User: A tyrosine at the end of a strand marks this site on the phenylalanine–tRNA ligase beta subunit from a bioreactor metagenome. How does my antibody Fv meet it?

Target: MPKYPSTSRDIALLVKDDVIVKQIEDIIKANGEDLLESYKLFDVYKGSQIADGYKSIAYSIIYRSKDKTLTDEDVNKVHQNIIRELEEKLDAKLRSN

Starting design: VH: EVQLVESGGGLVKPGGSLRLSCAASGFTFSIFEMNWVRQAPGKGLEWVSYINQDGSSTYYADTVKGRFTISRDNAKNSLYLQMNSLRAEDTAVYYCARGRSGPIVWGQGTTVTVSS VL: DIVMTQSPDSLAVSLGERATINCKSSQSLYQSDFNLNFLTWFQQKPGQPPKLLIYWASNRGSGVPDRFSGSGSGTDFTLTISSLQAEDVAVYYCQNTYNDGLTFGQGTKLEIK

Co-folded model of the target and the binder:
């Protein structure tokens, strides 16, 4: 049993067709530091409801600390860095919250 | 803790109108595609309408096209179905449903009865 | 629209036995960009909303018992309940999530023999 509760953040990304799931997951893993517990692909789509040349990919990202209950501020630092890296490295467009 | 709660169902005469609402909580509403699905008494599930994350793309089943309008208000975490020119065959439980191709979350349903 | 056809329309299975429900689509549900089949299975008990069982043809939803499994690809899909339990009495639906019309199969009623 984990000692402290987890916190989740969901993201939906619009990416170009040549971006693959592994590239997205590698960035999440590389930038989650010691707060990243897990991530899970929960929705995908490509079709007439998405602009040509693009596809939609959505992840749930789970954060937990071994040492304390995380605050929103703790998580937001790591989460926003993951988003920035996705935007910079993959030209991903975050579906706004 | 993810919840979808439909409301606005009721008894209406043929030719009338009704507006259904679905209040969402426990998740970031604006990143999810949403659907309406209905089920007539004793019948199977029938997909009714779809709307994407920002409302820019919508699609309808042929049986409701031209009479029903799906919409959403992301600031209010709400999904809507405007139903016009109602017919007896529109009598059903109406569910809102979250998701596109992956896991689907269902609401509790709201009952619409179209009867003279 | 993609037509989804389930078989059988109903079946009766003894407790502890295997139940098998088939679903065929009028065109392929395979999406090569993701290497996934866009097919979802639901369970619906009387008086309740539908409940997710399987998504992407073979992935179990959260909290779904291990006795439920999905298989198949392209146009032919199967839901299997490996050891039927009393609480599994329900109507089961498959759904296409491949194109703009998210059509359902007609349903399969499962009963205890």
């Amino acid at each position: 049993m984990p000692k402290y509760p987890s916190t989740s953040r969901d993201i939906a990304l619009l990416v170009k067709d040549d971006v693959i799931v592994k590239q997205i997951e590698d960035i999440i893993k590389a930038n989650g530091e010691d707060l990243l517990e897990s991530y899970k692909l929960f929705d995908v789509y490509k079709g007439s409801q998405i602009a040509d040349g693009y596809k939609s990919i959505a992840y749930s990202i789970i954060y937990r600390s071994k040492d304390k209950t995380l605050t929103d501020e703790d998580v937001n630092k790591v989460h926003q860095n993951i988003i920035r890296e996705l935007e910079e490295k993959l030209d991903a467009k975050l579906r706004s919250n | 803790e993810v919840q979808l709660v439909e409301s606005g169902g009721g008894l209406v005469k043929p030719g009338g109108s009704l507006r259904l609402s679905c209040a969402a909580s426990g998740f970031t509403f604006s990143i999810f595609e949403m659907n309406w699905v209905r089920q007539a008494p004793g019948k199977g599930l029938e997909w009714v309408s779809y709307i994407n994350q920002d409302g820019s793309s919508t699609y309808y089943a042929d049986t409701v096209k031209g009479r029903f309008t799906i919409s959403r208000d992301n600031a209010k975490n709400s999904l809507y179905l405007q139903m016009n020119s109602l017919r007896a065959e529109d009598t059903a439980v109406y569910y809102c449903a979250r998701g596109r191709s992956g896991p689907i979350v269902w609401g509790q349903g709201t009952t619409v009865t179209v009867s003279s | 629209d993609i037509v989804m056809t389930q078989s059988p329309d109903s079946l009766a299975v003894s407790l502890g036995e295997r139940a098998t429900i088939n679903c065929k689509s009028s065109q392929s549900l395979y999406q090569s960009d993701f290497n996934l089949n866009f097919l979802t299975w639901f369970q619906q008990k009387p008086g309740q909303p539908p409940k997710l069982l399987i998504y992407w043809a073979s992935n179990r939803g959260s909290g779904v018992p291990d006795r439920f499994s999905g298989s198949g690809s392209g146009t032919d899909f199967t839901l299997t309940i490996s050891s039927l339990q009393a609480e599994d009495v329900a109507v089961y639906y498959c759904q296409n999530t491949y194109n703009d019309g998210l059509t359902f199969g007609q349903g399969t009623k499962l009963e205890i023999k």

Model: That tyrosine, Tyr45, touches both antibody chains, while CDR-H3 hydrogen-bonds to nearby Asp43. Binder residues carry H: or L:, target residues have no prefix, and numbering is sequential along each chain. Every structure and outcome here is computed, with nothing measured.

User: Is L:Phe34→Trp an upgrade or a downgrade?

Model: A predicted downgrade. In CDR-L1, L:Phe34 rests against Val44, Tyr45, Lys46, Lys55 and Ile57. Tryptophan keeps all but Lys46, so its larger ring may fit less well, even though L:Asp100 gains a hydrogen bond to Tyr45.

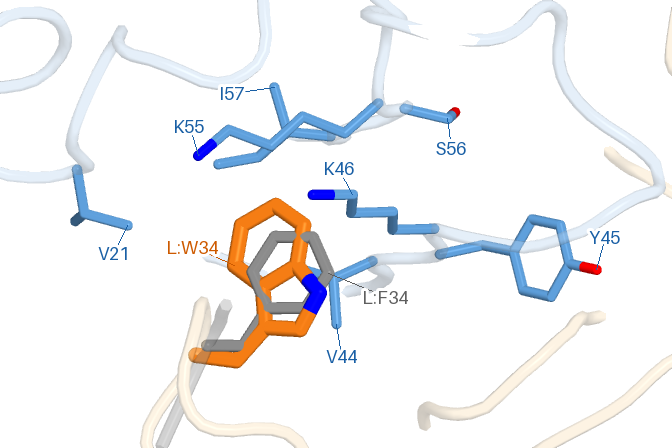
L:Phe34→Trp, with the old side chain gray, the new one orange, and target residues including Val44, Tyr45 and Lys46 blue. The close-ups each come from a single predicted structure, whose polar contacts are dashed; the discussion ignores those that don't recur across predictions.

User: Would you expect H:Ile31→Met/H:Phe32→Glu/L:Asp100→Val to destabilise the complex?

Model: Yes, likely severely, and no reliable pose emerges. Originally H:Ile31 touches Asp10 and Ile11, H:Phe32 lies against Phe42, and L:Asp100 hydrogen-bonds to Ser48 and Gln49. Putting charge beside Phe42 or removing those bonds could hurt, but the effects cannot be separated.

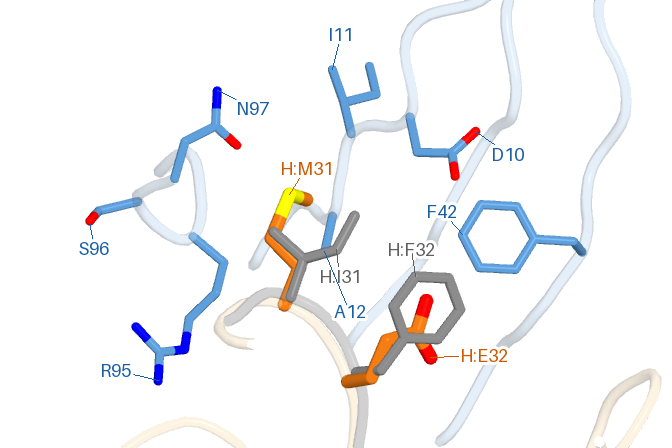
H:Ile31→Met/H:Phe32→Glu laid onto the earlier pose, near Asp10, Ile11 and Phe42.

User: What is the expected outcome of H:Phe32→Leu/H:Ser101→Asp/L:Tyr98→Asp?

Model: Binding is likely much impaired, with no dependable placement. H:Ser101 hydrogen-bonds to Asp43 and the Val44 backbone, so aspartate there might repel Asp43. The rings lost beside Phe42 and, more marginally, Tyr45 may also matter.

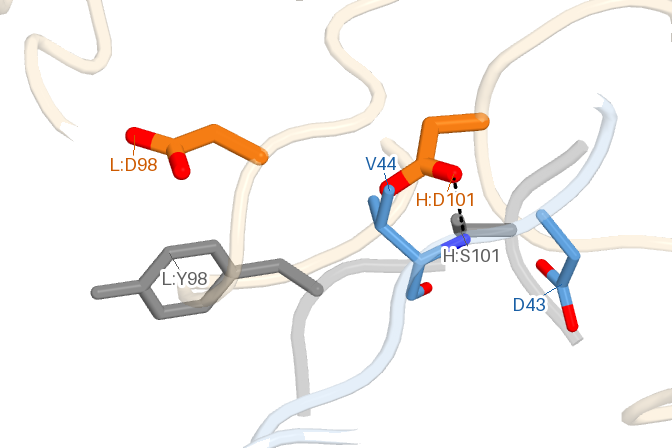
H:Ser101→Asp/L:Tyr98→Asp, with Asp43 and Val44.

User: Is L:Phe34→Met an improvement over the current lead?

Model: No, it is a large predicted step backward, leaving the pose uncertain. With tryptophan also worse, the patch around Val44 and Ile57 seems to prefer a compact, rigid ring.

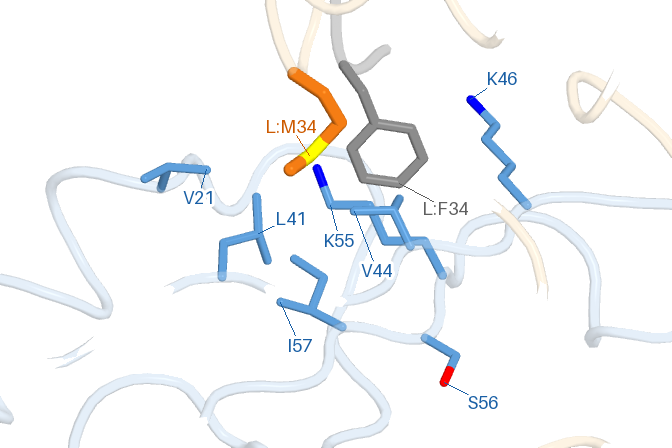
L:Phe34→Met beside Val44, Lys55 and Ile57.

User: Does H:Gly102→Arg make a stronger binder or a weaker one?

Model: A far weaker one in the prediction, which finds no convincing complex. This CDR-H3 glycine bonds to Asp43 through its backbone. Arginine offers a complementary charge, but probably lacks room.

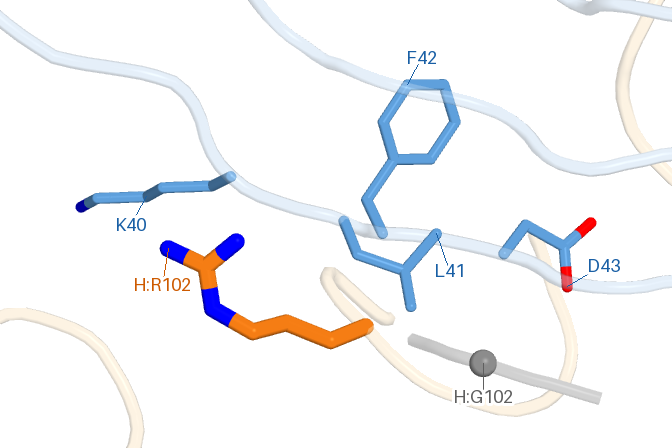
H:Gly102→Arg near Lys40, Phe42 and Asp43.

User: Is L:Leu102→Phe deleterious to binding?

Model: No, it is predicted to be advantageous, and this design becomes the current lead. Neither side chain steadily touches the target here, so the larger ring may act by reshaping CDR-L3. L:Asp100 gains a backbone hydrogen bond to Gln49, and H:Glu33 no longer sits close to the like-charged Asp43. However, the bonds from H:Tyr50 to Gln49 and L:Gln31 to Lys46 disappear.

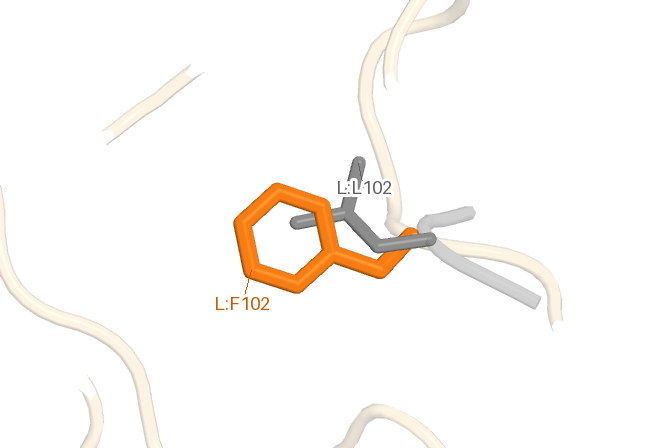
L:Leu102→Phe, with no target residue close enough to draw.

User: Is H:Arg100→Pro an upgrade or a downgrade on that lead?

Model: A steep predicted downgrade, without a trustworthy pose. H:Arg100 lies against Tyr45, hydrogen-bonds to it and Gln49, and holds Asp43 through its backbone. Proline lacks both the reach and the backbone NH, which plausibly undoes this network.

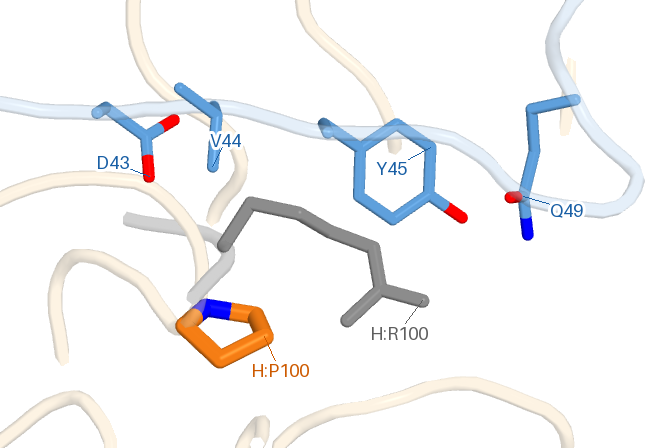
H:Arg100→Pro near Asp43, Tyr45 and Gln49.

User: Would L:Trp56→Arg destabilise the complex?

Model: Yes, likely greatly, and no clear binding mode remains. This CDR-L2 tryptophan covers the strand from Leu41 to Val44. A flexible, charged side chain probably cannot replace its broad face.

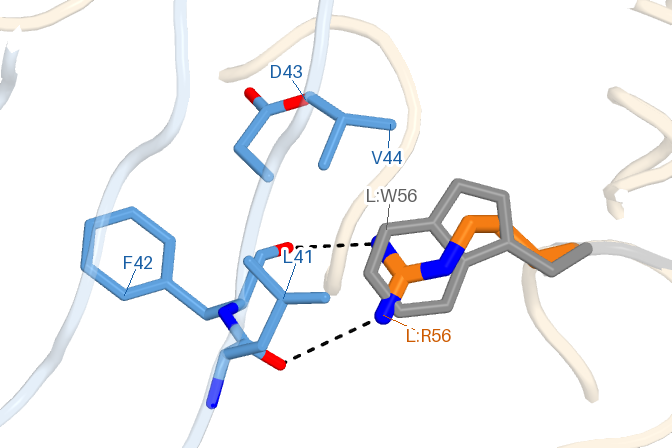
L:Trp56→Arg beside Leu41 through Val44.

User: Give the expected outcome of H:Arg100→Leu/L:Trp56→Asp/L:Thr97→Val.

Model: Binding is likely heavily impaired, and the pose is unresolved. The design removes both the arginine's polar group and the tryptophan's ring. L:Thr97 only grazes Tyr45, making it a less obvious suspect, though no mutation is isolated.

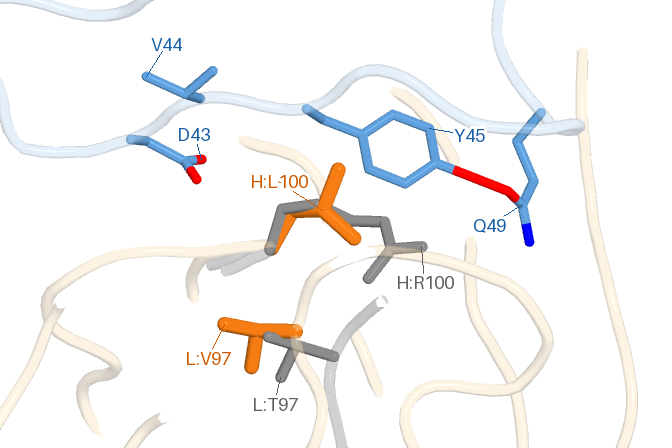
H:Arg100→Leu/L:Thr97→Val near Asp43 and Tyr45.

User: Does H:Ile31→Lys/H:Gln53→Asp/H:Arg100→Leu improve on the current lead?

Model: No, it is a major computed setback, with no credible docking. Leucine cannot reproduce the arginine's side-chain hydrogen bonds. Disturbing H:Ile31 against Asp10 and Ile11, or H:Gln53 against Arg95, may add to the loss.

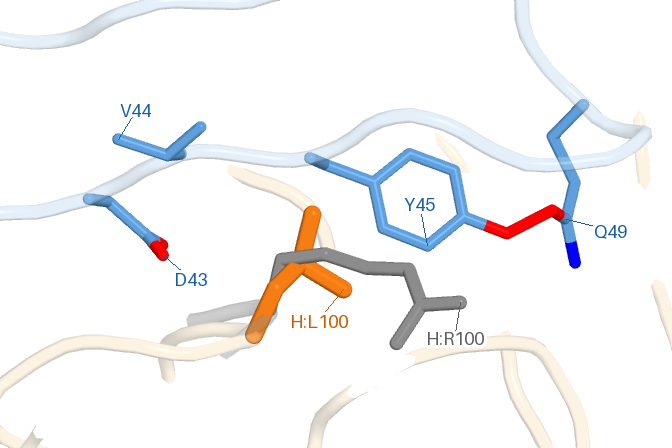
H:Arg100→Leu with Asp43, Tyr45 and Gln49.

User: Is H:Glu33→Asp/H:Asn52→Ser/H:Pro103→Arg a stronger binder or a weaker one?

Model: A much weaker one, as modelled. H:Arg103 forms a salt bridge with Asp10 and leans on Phe42, which proline only brushed. But H:Asp33 loses the glutamate's salt bridge to Arg95 and sits near Asp43, while H:Ser52 trades a faint Arg95 contact for one with Gln49. H:Arg100 also loses its bonds to Asp43, Tyr45 and Gln49. These losses apparently outweigh the gains.

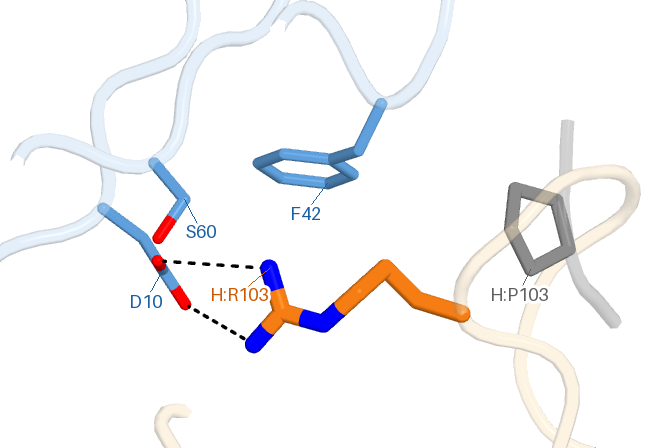
H:Pro103→Arg beside Asp10 and Phe42.

User: Is L:Asn99→Asp deleterious?

Model: No, it is predicted to be neutral, and the current lead stands. This CDR-L3 position gives up its backbone hydrogen bond to Tyr45, and L:Asp100 loses its own to Gln49. Renewed Lys46 contacts from L:Gln31 and L:Phe34 may compensate.

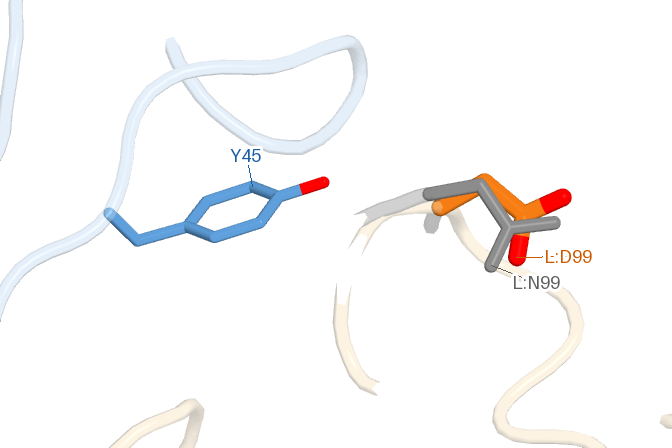
L:Asn99→Asp next to Tyr45.

User: Is H:Gln53→Glu an upgrade or a downgrade?

Model: A computed downgrade. In CDR-H2, a hydrogen bond to Arg95 becomes a salt bridge, but H:Arg100 and the L:Asp100 backbone lose their bonds to Gln49. Arg95 already pairs with H:Glu33, so another acid may add little.

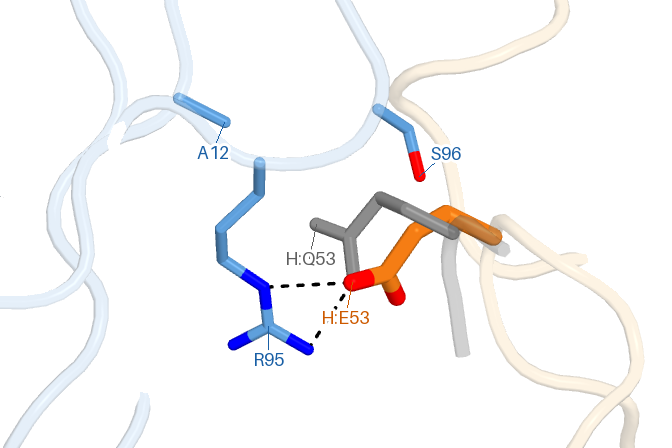
H:Gln53→Glu near Arg95 and Ser96.

User: Would you expect L:Phe38→Leu to destabilise the complex?

Model: No, stability likely stays about the same, so the current lead is kept. The CDR-L1 ring contacts Val44 and Tyr45, whereas leucine hardly reaches Val44. That packing seems dispensable, perhaps offset by L:Phe34 settling against Lys46.

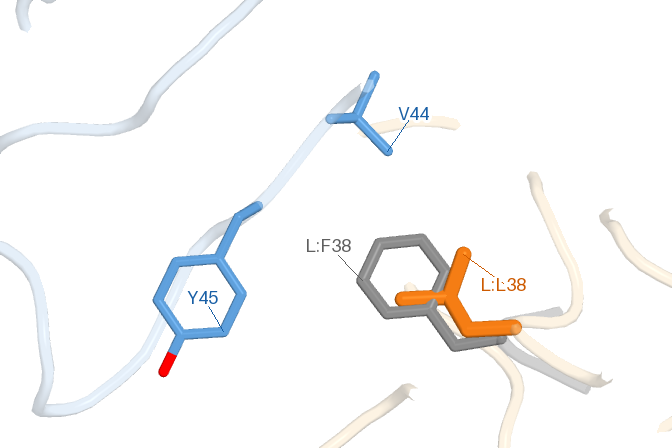
L:Phe38→Leu beside Val44 and Tyr45.

User: What is expected of L:Phe38→Leu/L:Asn99→Asp/L:Gly101→Pro?

Model: Binding is likely improved, and all three join L:Leu102→Phe in the current lead. In place of asparagine's backbone bond to Tyr45, L:Asp99 hydrogen-bonds to Tyr45 and Ser48 and nestles against Gly47 and Ser48. L:Leu38 only skims Val44, and L:Pro101 loses glycine's slight touch on Gln49. Since the other two mutations are neutral separately, proline may stiffen CDR-L3 and position the aspartate, but it is never tested alone.

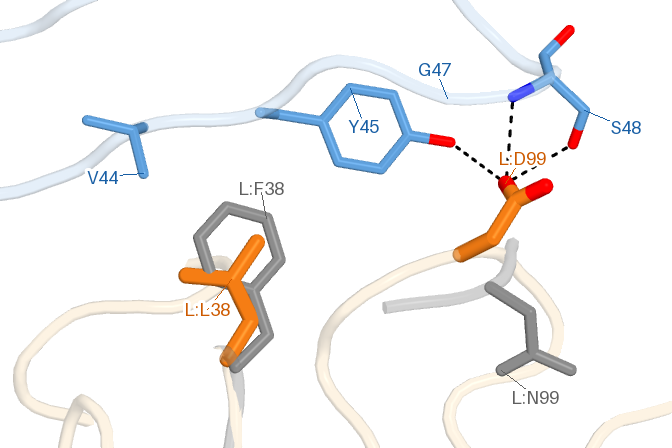
L:Phe38→Leu/L:Asn99→Asp with Val44, Tyr45, Gly47 and Ser48.

User: Is L:Asp100→Ser an improvement on this lead?

Model: No, it is a long step backward in the prediction. Serine still touches Gln49 but loses aspartate's hydrogen bond to Tyr45. The H:Glu33 salt bridge to Arg95 and the H:Arg100 backbone bond to Asp43 also go, suggesting a wider shift.

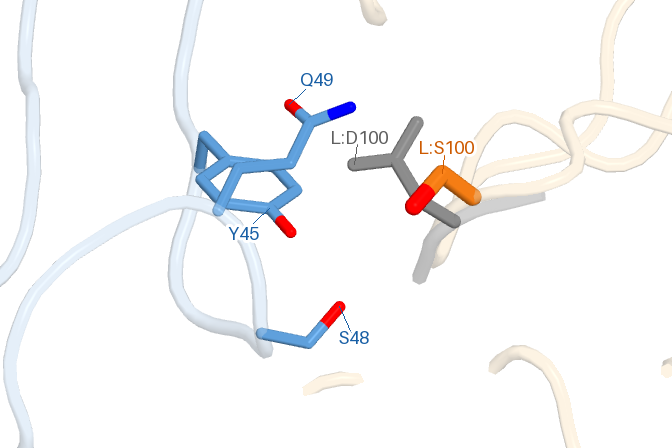
L:Asp100→Ser near Tyr45, Ser48 and Gln49.

User: Does L:Asp100→Asn give a stronger binder or a weaker one?

Model: A far weaker one is predicted. Asparagine hydrogen-bonds to Gln49 instead of Tyr45, and the Arg95 salt bridge is again lost. Because asparagine is close to aspartate in size, the charge itself probably matters.

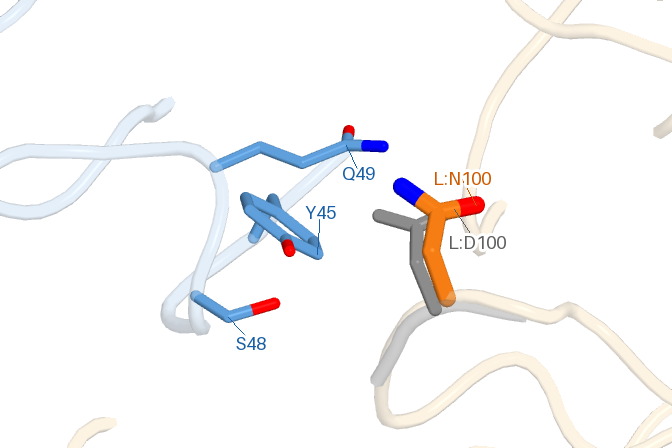
L:Asp100→Asn near Tyr45, Ser48 and Gln49.

User: Which design is best overall?

Model: The one carrying L:Phe38→Leu/L:Asn99→Asp/L:Gly101→Pro/L:Leu102→Phe: VH: EVQLVESGGGLVKPGGSLRLSCAASGFTFSIFEMNWVRQAPGKGLEWVSYINQDGSSTYYADTVKGRFTISRDNAKNSLYLQMNSLRAEDTAVYYCARGRSGPIVWGQGTTVTVSS VL: DIVMTQSPDSLAVSLGERATINCKSSQSLYQSDFNLNLLTWFQQKPGQPPKLLIYWASNRGSGVPDRFSGSGSGTDFTLTISSLQAEDVAVYYCQNTYDDPFTFGQGTKLEIK

It is predicted to bind far better than the start, with moderate confidence in the interface. In this design, L:Phe102 does rest against Tyr45.

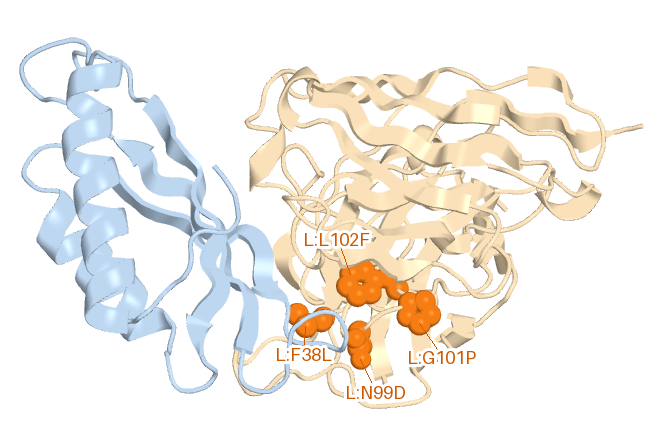
The final complex, with the target pale blue, the binder pale orange and the mutated side chains as orange spheres.

User: What does this target want from a binder?

Model: The predictions favor hydrogen bonds to the Asp43–Tyr45 stretch from a long, polar H:Arg100, a small H:Ser101 and the backbone of H:Gly102. Around them, they favor aromatic cover: L:Trp56 on the strand, L:Phe34 by Val44 and Ile57, and possibly H:Phe32 on Phe42. At Tyr45 and the following loop, they favor an acidic L:Asp100, with L:Phe102 and the combination of L:Leu38, L:Asp99 and L:Pro101.

They disfavor bulk at H:Gly102, proline at H:Arg100, charge at L:Trp56, a larger or more flexible side chain at L:Phe34, and neutral replacements for L:Asp100. Nor do they reward new salt bridges to Asp10 or Arg95 that come at the cost of existing hydrogen bonds.